# Designing a minibinder against Fusobacterium mRNA interferase

The target is an mRNA interferase from Fusobacterium.

Target sequence: MVERGDIIIINFDPIKRHEQVGKRPVLVISNEKFYKIFKLAVILPITNNTKDFPFHVLLDNRTNIKGAILCEYLKTVDLEERKYNKVEELPEDLLEEVLEKVSLIFQ

Starting binder sequence: MIRFRSRKHFLQFFLNLAAEYLRARGIRGGLTDEELERLDRPEDLSDEELEAIYRKMPRPHREFFEGAIAGIGAAIRRARRRS

Folding the sequences together gives this model.
Amino acid sequence: MVERGDIIIINFDPIKRHEQVGKRPVLVISNEKFYKIFKLAVILPITNNTKDFPFHVLLDNRTNIKGAILCEYLKTVDLEERKYNKVEELPEDLLEEVLEKVSLIFQ
Amino acid sequence: MIRFRSRKHFLQFFLNLAAEYLRARGIRGGLTDEELERLDRPEDLSDEELEAIYRKMPRPHREFFEGAIAGIGAAIRRARRRS
Repeated sequence: MVERGDIIIINFDPIKRHEQVGKRPVLVISNEKFYKIFKLAVILPITNNTKDFPFHVLLDNRTNIKGAILCEYLKTVDLEERKYNKVEELPEDLLEEVLEKVSLIFQ
Repeated sequence: MIRFRSRKHFLQFFLNLAAEYLRARGIRGGLTDEELERLDRPEDLSDEELEAIYRKMPRPHREFFEGAIAGIGAAIRRARRRS
């Protein structure tokens, strides 16, 4: 149900000791094919701490979620285990910038 | 074949992906329950811990997850070309 470019809020289970507790905004960068094979989504965290760093992409006023996308901190999540809500879609120009930075990690 | 800018970033992502996959299926893959739990936050593990977990993973599992990461990279490259 999630697509690449979706900004979602994941509600991390407070019972899990090693997870950060609470609702966290993230950007989905994996596609449906990856989800079908692995039943996992690949995400990038979004943080309000917007210190200048080469692998961050700043959100602008086109999104309700504020902050920066941390393109170097890819994570995977099991969305069947966690509750989440789609909030909005990242504008395509920002998504292309994110994918460019992430592609540098995979070279 | 897989090339990350930093080995630490590679190990963090690789082991987090592997742990999520294995835990969802009730498979340990040569890892302890504690390791599987800690890998939700791979940034909390030292370079030595990350390396040790990676090296003890059976080779077929390492190859499987390396292939998954290569597939993610290929899909991202295809998405960039369409725009």

All structures and changes in binding described here are computational predictions, and none has been checked by experiment.

## 1. Position 20

In helix 1, binder E20 lies against target L40 and T76, forms a salt bridge with R82 and sits near the like-charged E81. What does E to T at position 20 do?

The mutation is predicted to stabilize the complex greatly. Threonine gives up the salt bridge but touches target L40, T76, V77 and D78, so a compact, neutral side chain probably fits better and avoids repulsion from E81. This variant becomes the template, the best design so far, on which further mutations are made.

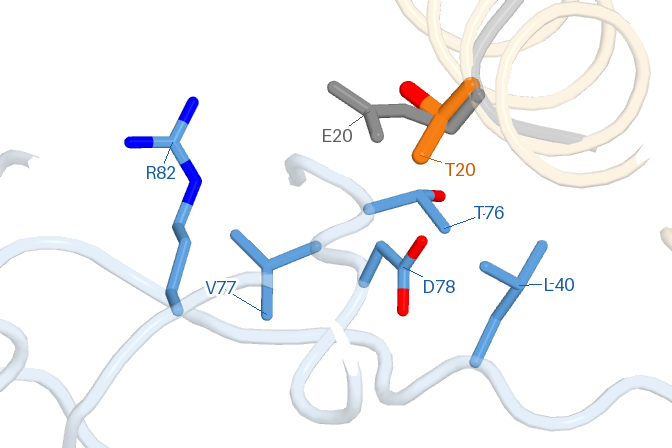
E to T at position 20, with the old side chain gray, the new one orange, and target L40, T76, V77, D78 and R82 blue. Each close-up shows one of several predicted models, with close polar atoms joined by dashes; only those that persist from model to model count as bonds in the text.

## 2. Position 41

Binder R41, in a loop, has no lasting contact with the target. What follows from R to N at position 41?

The modelled interaction is about as strong as before, and the template stays. Asparagine hydrogen-bonds to target E19 and K75, but these bonds may merely replace ones to water.

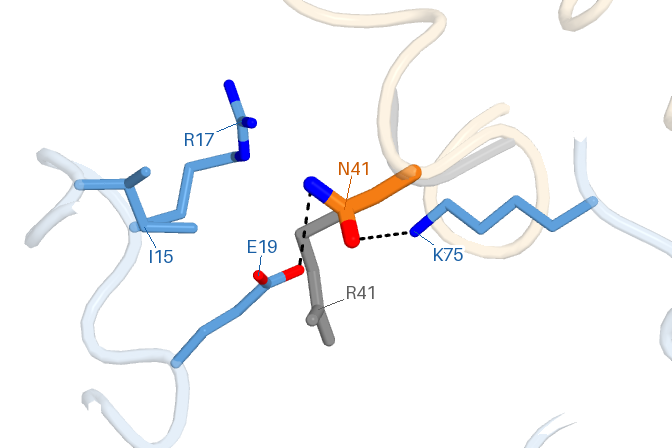
R to N at position 41, near target E19 and K75.

## 3. Positions 72 and 76

In helix 4, binder I72 touches target F34 and F106, while binder I76 meets target L99, V102, S103 and F106. How does I to S at position 72 fare alongside I to R at position 76?

The calculation strongly disfavors the pair, which is dropped. The binder shifts, with serine touching target F34 and making a backbone hydrogen bond to N31, while arginine finds no stable partner. Polar side chains probably suit this hydrophobic surface poorly, though the two effects cannot be separated.

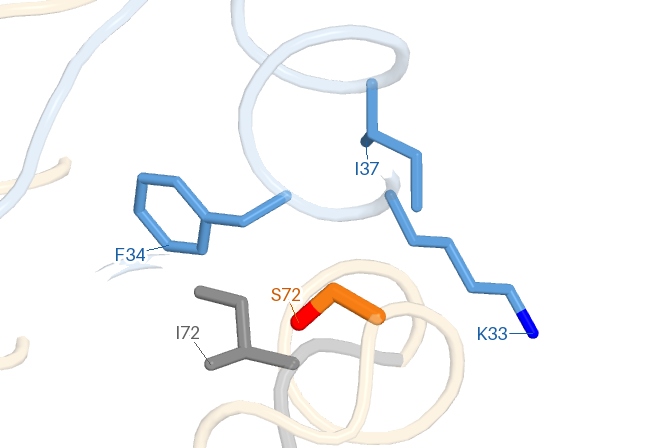
I to S at position 72, with the old binder overlaid on the new pose, near target K33, F34 and I37.

## 4. Position 80

Binder R80, in helix 4, rests on target L99 and E100 and hydrogen-bonds to S103. What comes of R to A at position 80?

Predicted affinity is essentially unchanged, so the template keeps R80. Of those partners, alanine retains only L99, suggesting that arginine's polar contacts add little here.

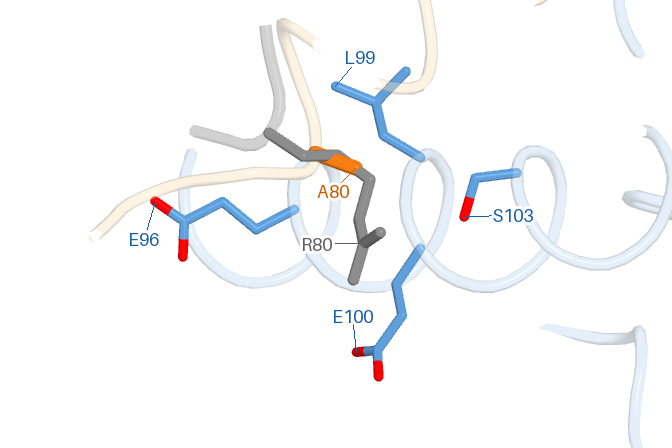
R to A at position 80, near target L99, E100 and S103.

## 5. Positions 9 and 20

In helix 1, binder H9 grazes target E72, and binder T20 contacts target L40, T76, V77 and D78. What happens with H to E at position 9 and T to E at position 20?

The modelled interaction gets much weaker, and neither mutation is kept. Binder E9 has no persistent contact. Binder E20 touches target L40, hydrogen-bonds to the D78 backbone and regains the R82 salt bridge, but no longer rests on T76 or V77. Variant 1 suggests that this reversal is costly; an acid near target E72 may add to the cost.

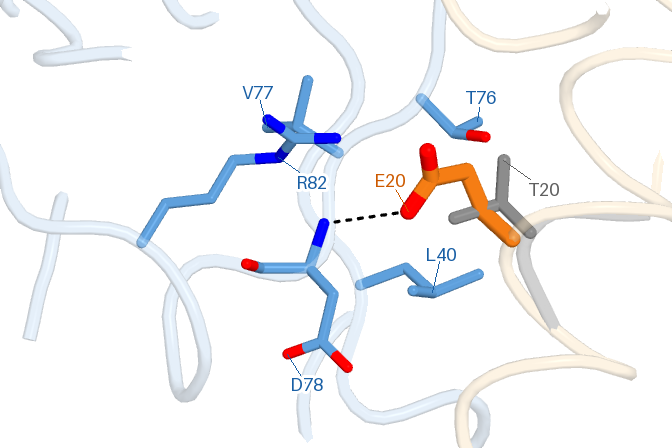
T to E at position 20, near target L40, T76, D78 and R82.

## 6. Positions 3 and 17

Binder loop residue R3 has no regular partner, and binder L17, in helix 1, leans on target T76. What is the effect of R to N at position 3 with L to M at position 17?

The calculation shows no real preference, and the template stands. Asparagine only brushes target L104, while methionine keeps the T76 contact, apparently doing the same job as leucine.

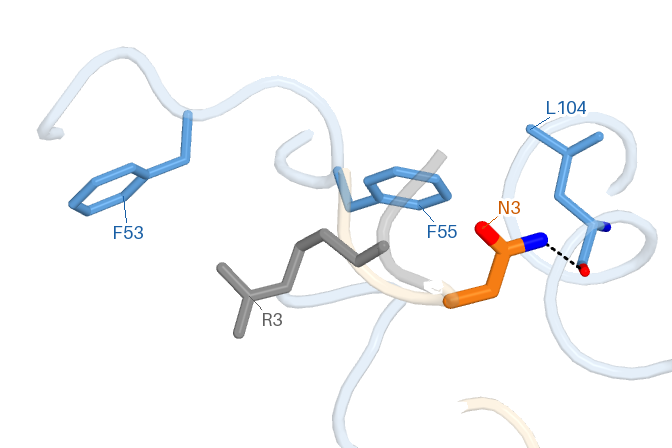
R to N at position 3, near target F53, F55 and L104.

## 7. Positions 9 and 72

Binder H9 lightly touches target E72, and binder I72 sits against target F34 and F106. How does the complex respond to H to L at position 9 and I to F at position 72?

This pair is expected to enhance affinity, and both mutations enter the template. Leucine only skims target E72 and I105. Phenylalanine reaches target I29, S30, F34, V42, L74 and F106, although binder I76 loses its contact with F106. Better filling of a hydrophobic pocket is the likely reason, but neither mutation is tested alone.

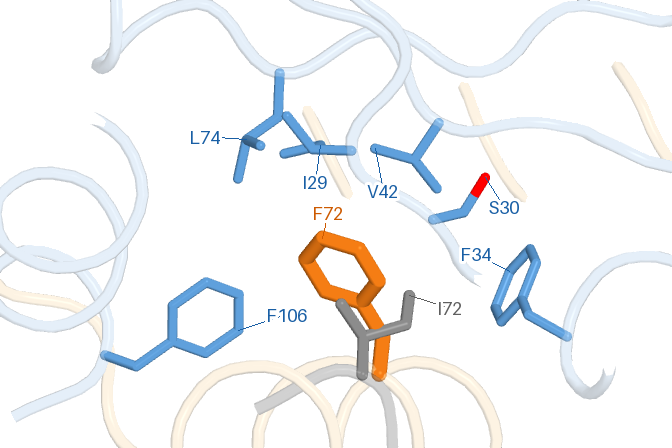
I to F at position 72, among target I29, S30, F34, V42, L74 and F106.

## 8. Positions 75 and 77

In helix 4, binder A75 just reaches target R4 and N31, while binder R77 has no consistent contact. What do A to E at position 75 and R to I at position 77 bring?

Together they are predicted to stabilize the complex, and both are carried forward. Glutamate forms a salt bridge with target R4 and a hydrogen bond with N31, and isoleucine grazes target S103 and F106. Matching the polar rim of the pocket plausibly helps, though either mutation could contribute.

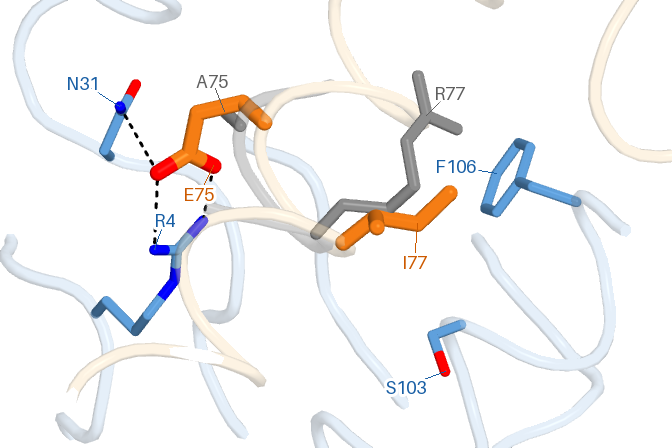
A to E at position 75 and R to I at position 77, near target R4, N31, S103 and F106.

## 9. Positions 5 and 72

Binder loop residue R5 brushes target I105 and Q107, and binder F72 occupies the pocket around target F34, V42 and F106. What results from R to S at position 5 with F to S at position 72?

A large loss of affinity is predicted, so the template is retained. Binder S5 has no lasting partner, binder S72 touches only target F34, and the binder changes position. As in variant 3, serine probably leaves the pocket underfilled, although both variants carry a second mutation.

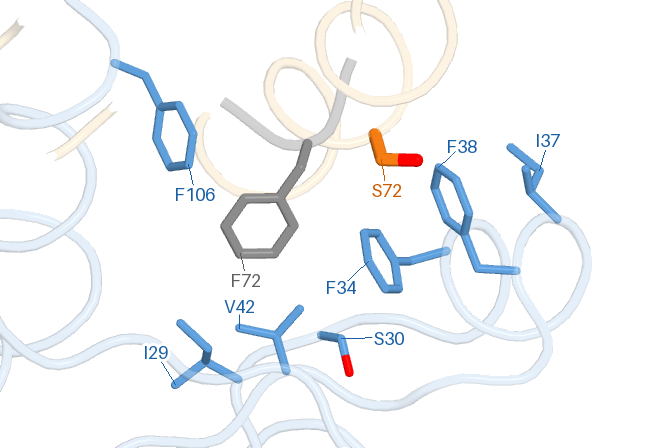
F to S at position 72, near target I29, F34, V42 and F106.

## 10. Position 75

Binder E75 pairs with target R4 and hydrogen-bonds to N31. What does E to Y at position 75 change?

Computed binding stays about level, and glutamate remains in the template. Tyrosine hydrogen-bonds to target R4 and the I29 backbone and lies against S30 and N31. These contacts may offset losing both the salt bridge and the contact between binder F72 and target L74.

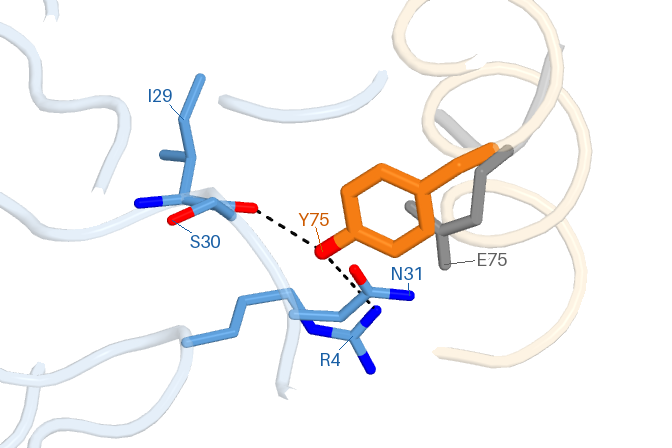
E to Y at position 75, near target R4, I29, S30 and N31.

## 11. Positions 13 and 76

Binder F13, in helix 1, contacts target V42 and L74, and binder I76 contacts target V102 and S103. How do F to L at position 13 and I to W at position 76 fare?

They are predicted to destabilize the complex severely and are discarded. Leucine keeps only target L74. Tryptophan reaches target I29, V42, L74, V102 and F106, while binder F72 loses target I29, S30 and V42. The two rings appear to compete for one pocket, and the smaller residue at position 13 may also hurt.

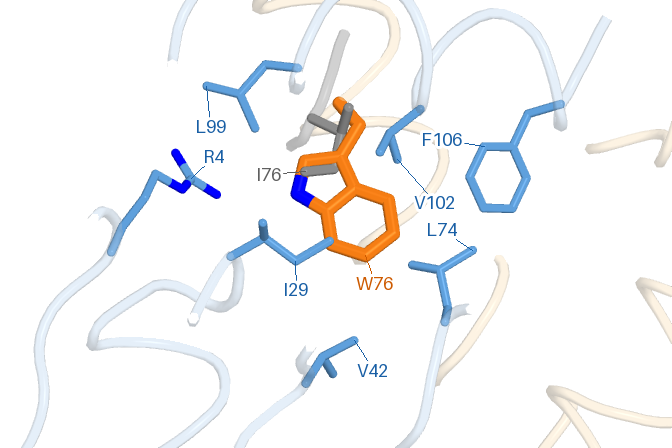
I to W at position 76, among target I29, V42, L74, V102 and F106.

## 12. Position 2

Binder loop residue I2 makes glancing contact with target L104. What about I to V at position 2?

The mutation is neutral in the calculation and is not adopted. Valine settles against target F106, but binder L9 loses target E72 and binder T20 loses a hydrogen bond to the target T76 backbone, so gains and losses may cancel.

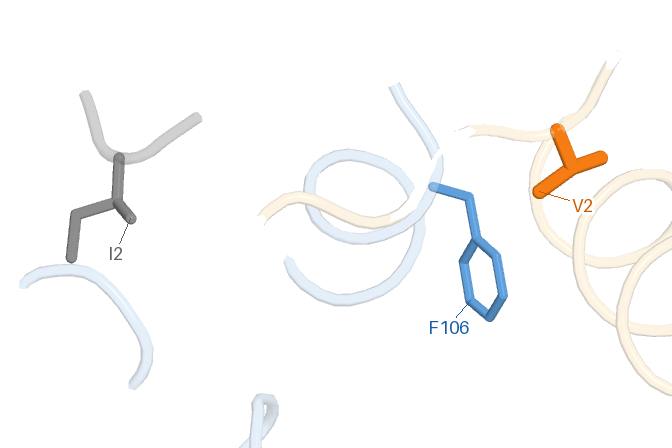
I to V at position 2, with the old binder overlaid on the new pose, beside target F106.

## 13. Positions 37 and 41

Binder E37, in helix 2, has no stable target partner, and binder R41 skims target K75. What follows from E to R at position 37 with R to K at position 41?

Predicted affinity hardly moves, leaving the template as it is. The new arginine finds no partner either, and lysine still only skims target K75. Both positions seem peripheral.

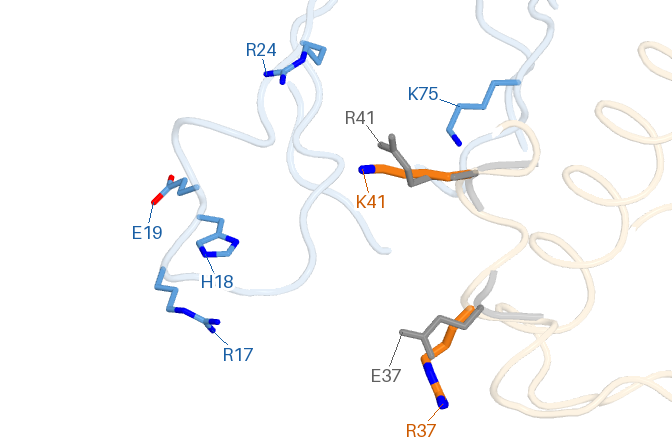
E to R at position 37 and R to K at position 41, near target R17, E19 and K75.

## 14. Positions 37 and 68

Binder E37 remains without a partner, while binder A68, in helix 4, touches target F38. What happens when E to R at position 37 accompanies A to Y at position 68?

The modelled interaction gets weaker, and the pair is set aside. Arginine grazes target I15. Tyrosine contacts target F34 and F38, but binder Y21 and F64 both lose F38. Since the position 37 mutation is tolerated in variant 13, crowding by tyrosine is the likelier cause.

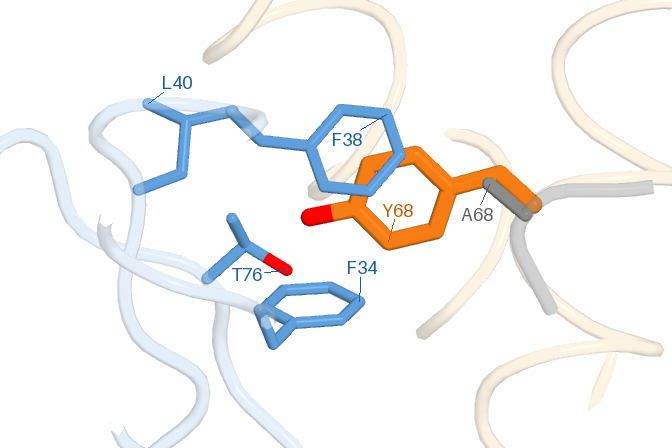
A to Y at position 68, near target F34, F38, L40 and T76.

## 15. Positions 1 and 80

Binder M1, at the N-terminus, brushes target L104, and binder R80 lies on target L99 and E100, forming a salt bridge with the latter. What do M to S at position 1 and R to A at position 80 do?

The pair is favored by the calculation and joins the template. Serine has no persistent contact, and alanine keeps only target L99, so the contacts do not explain the gain. Alanine alone is neutral in variant 4; the difference could lie in position 1 or in the changed template.

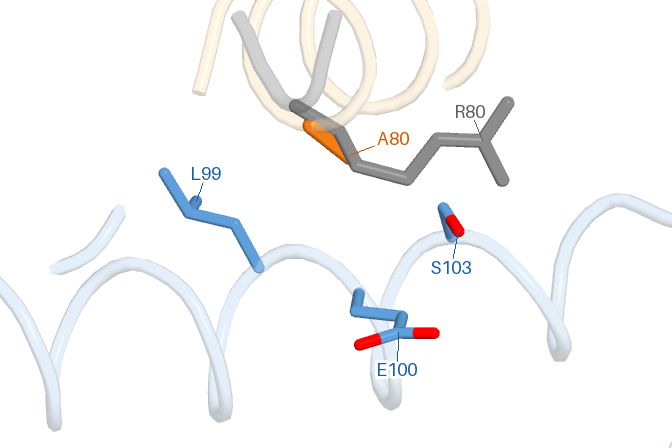
R to A at position 80, beside target L99, E100 and S103.

## 16. Positions 16 and 38

Binder N16, in helix 1, hydrogen-bonds to the backbone of target T76, while binder R38, in helix 2, has no regular target contact. What is the effect of N to A at position 16 with R to A at position 38?

These mutations are expected to reduce affinity sharply and are not kept. Binder A16 only grazes target T76, binder A38 has no partner, and binder D40 loses its salt bridge to target K75. The missing hydrogen bond is a plausible cause, though binder R38 may matter indirectly.

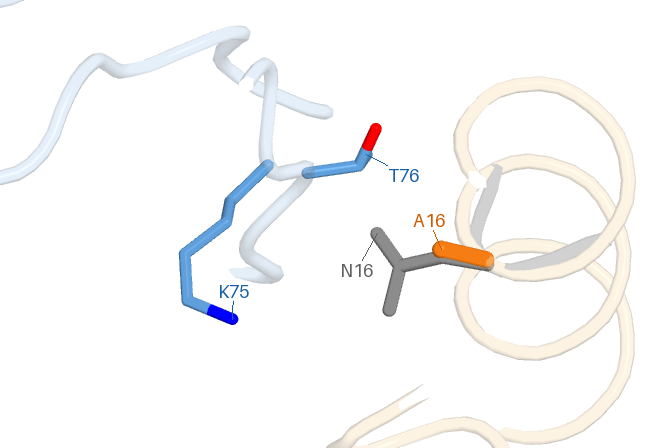
N to A at position 16, near target K75 and T76.

## The resulting design and what the target wants

Variant 15 is the best overall, with predicted binding far stronger than that of the starting binder. Its new residues are S1, L9, T20, F72, E75, I77 and A80.

Final binder sequence: SIRFRSRKLFLQFFLNLAATYLRARGIRGGLTDEELERLDRPEDLSDEELEAIYRKMPRPHREFFEGAIAGFGAEIIRAARRS

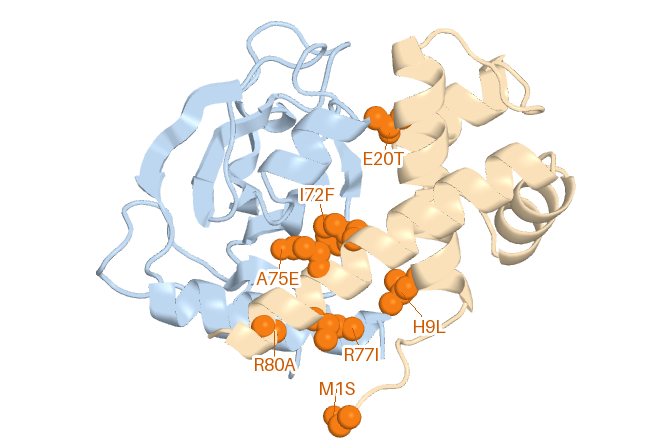
The final complex, with the target pale blue, the binder pale orange and side chains that differ from the start as orange spheres.

The predictions favor an interface carried by binder helices 1 and 4. In helix 4, they favor phenylalanine at position 72, filling the pocket lined by target I29, F34, V42, L74 and F106, with a medium-sized hydrophobic residue at 76 and a small one at 68. Position 75 accepts glutamate or tyrosine, both able to bond with target R4, and alanine suffices at 80.

In helix 1, they favor compact, neutral threonine at position 20. They also support keeping phenylalanine at 13 against target V42 and L74, and asparagine at 16 for the target T76 backbone, although that evidence comes from paired mutations.

The calculations argue against glutamate at binder position 20, serine at 72, arginine at 76, and bulky rings at 68 or 76 that gain contacts by displacing their neighbors.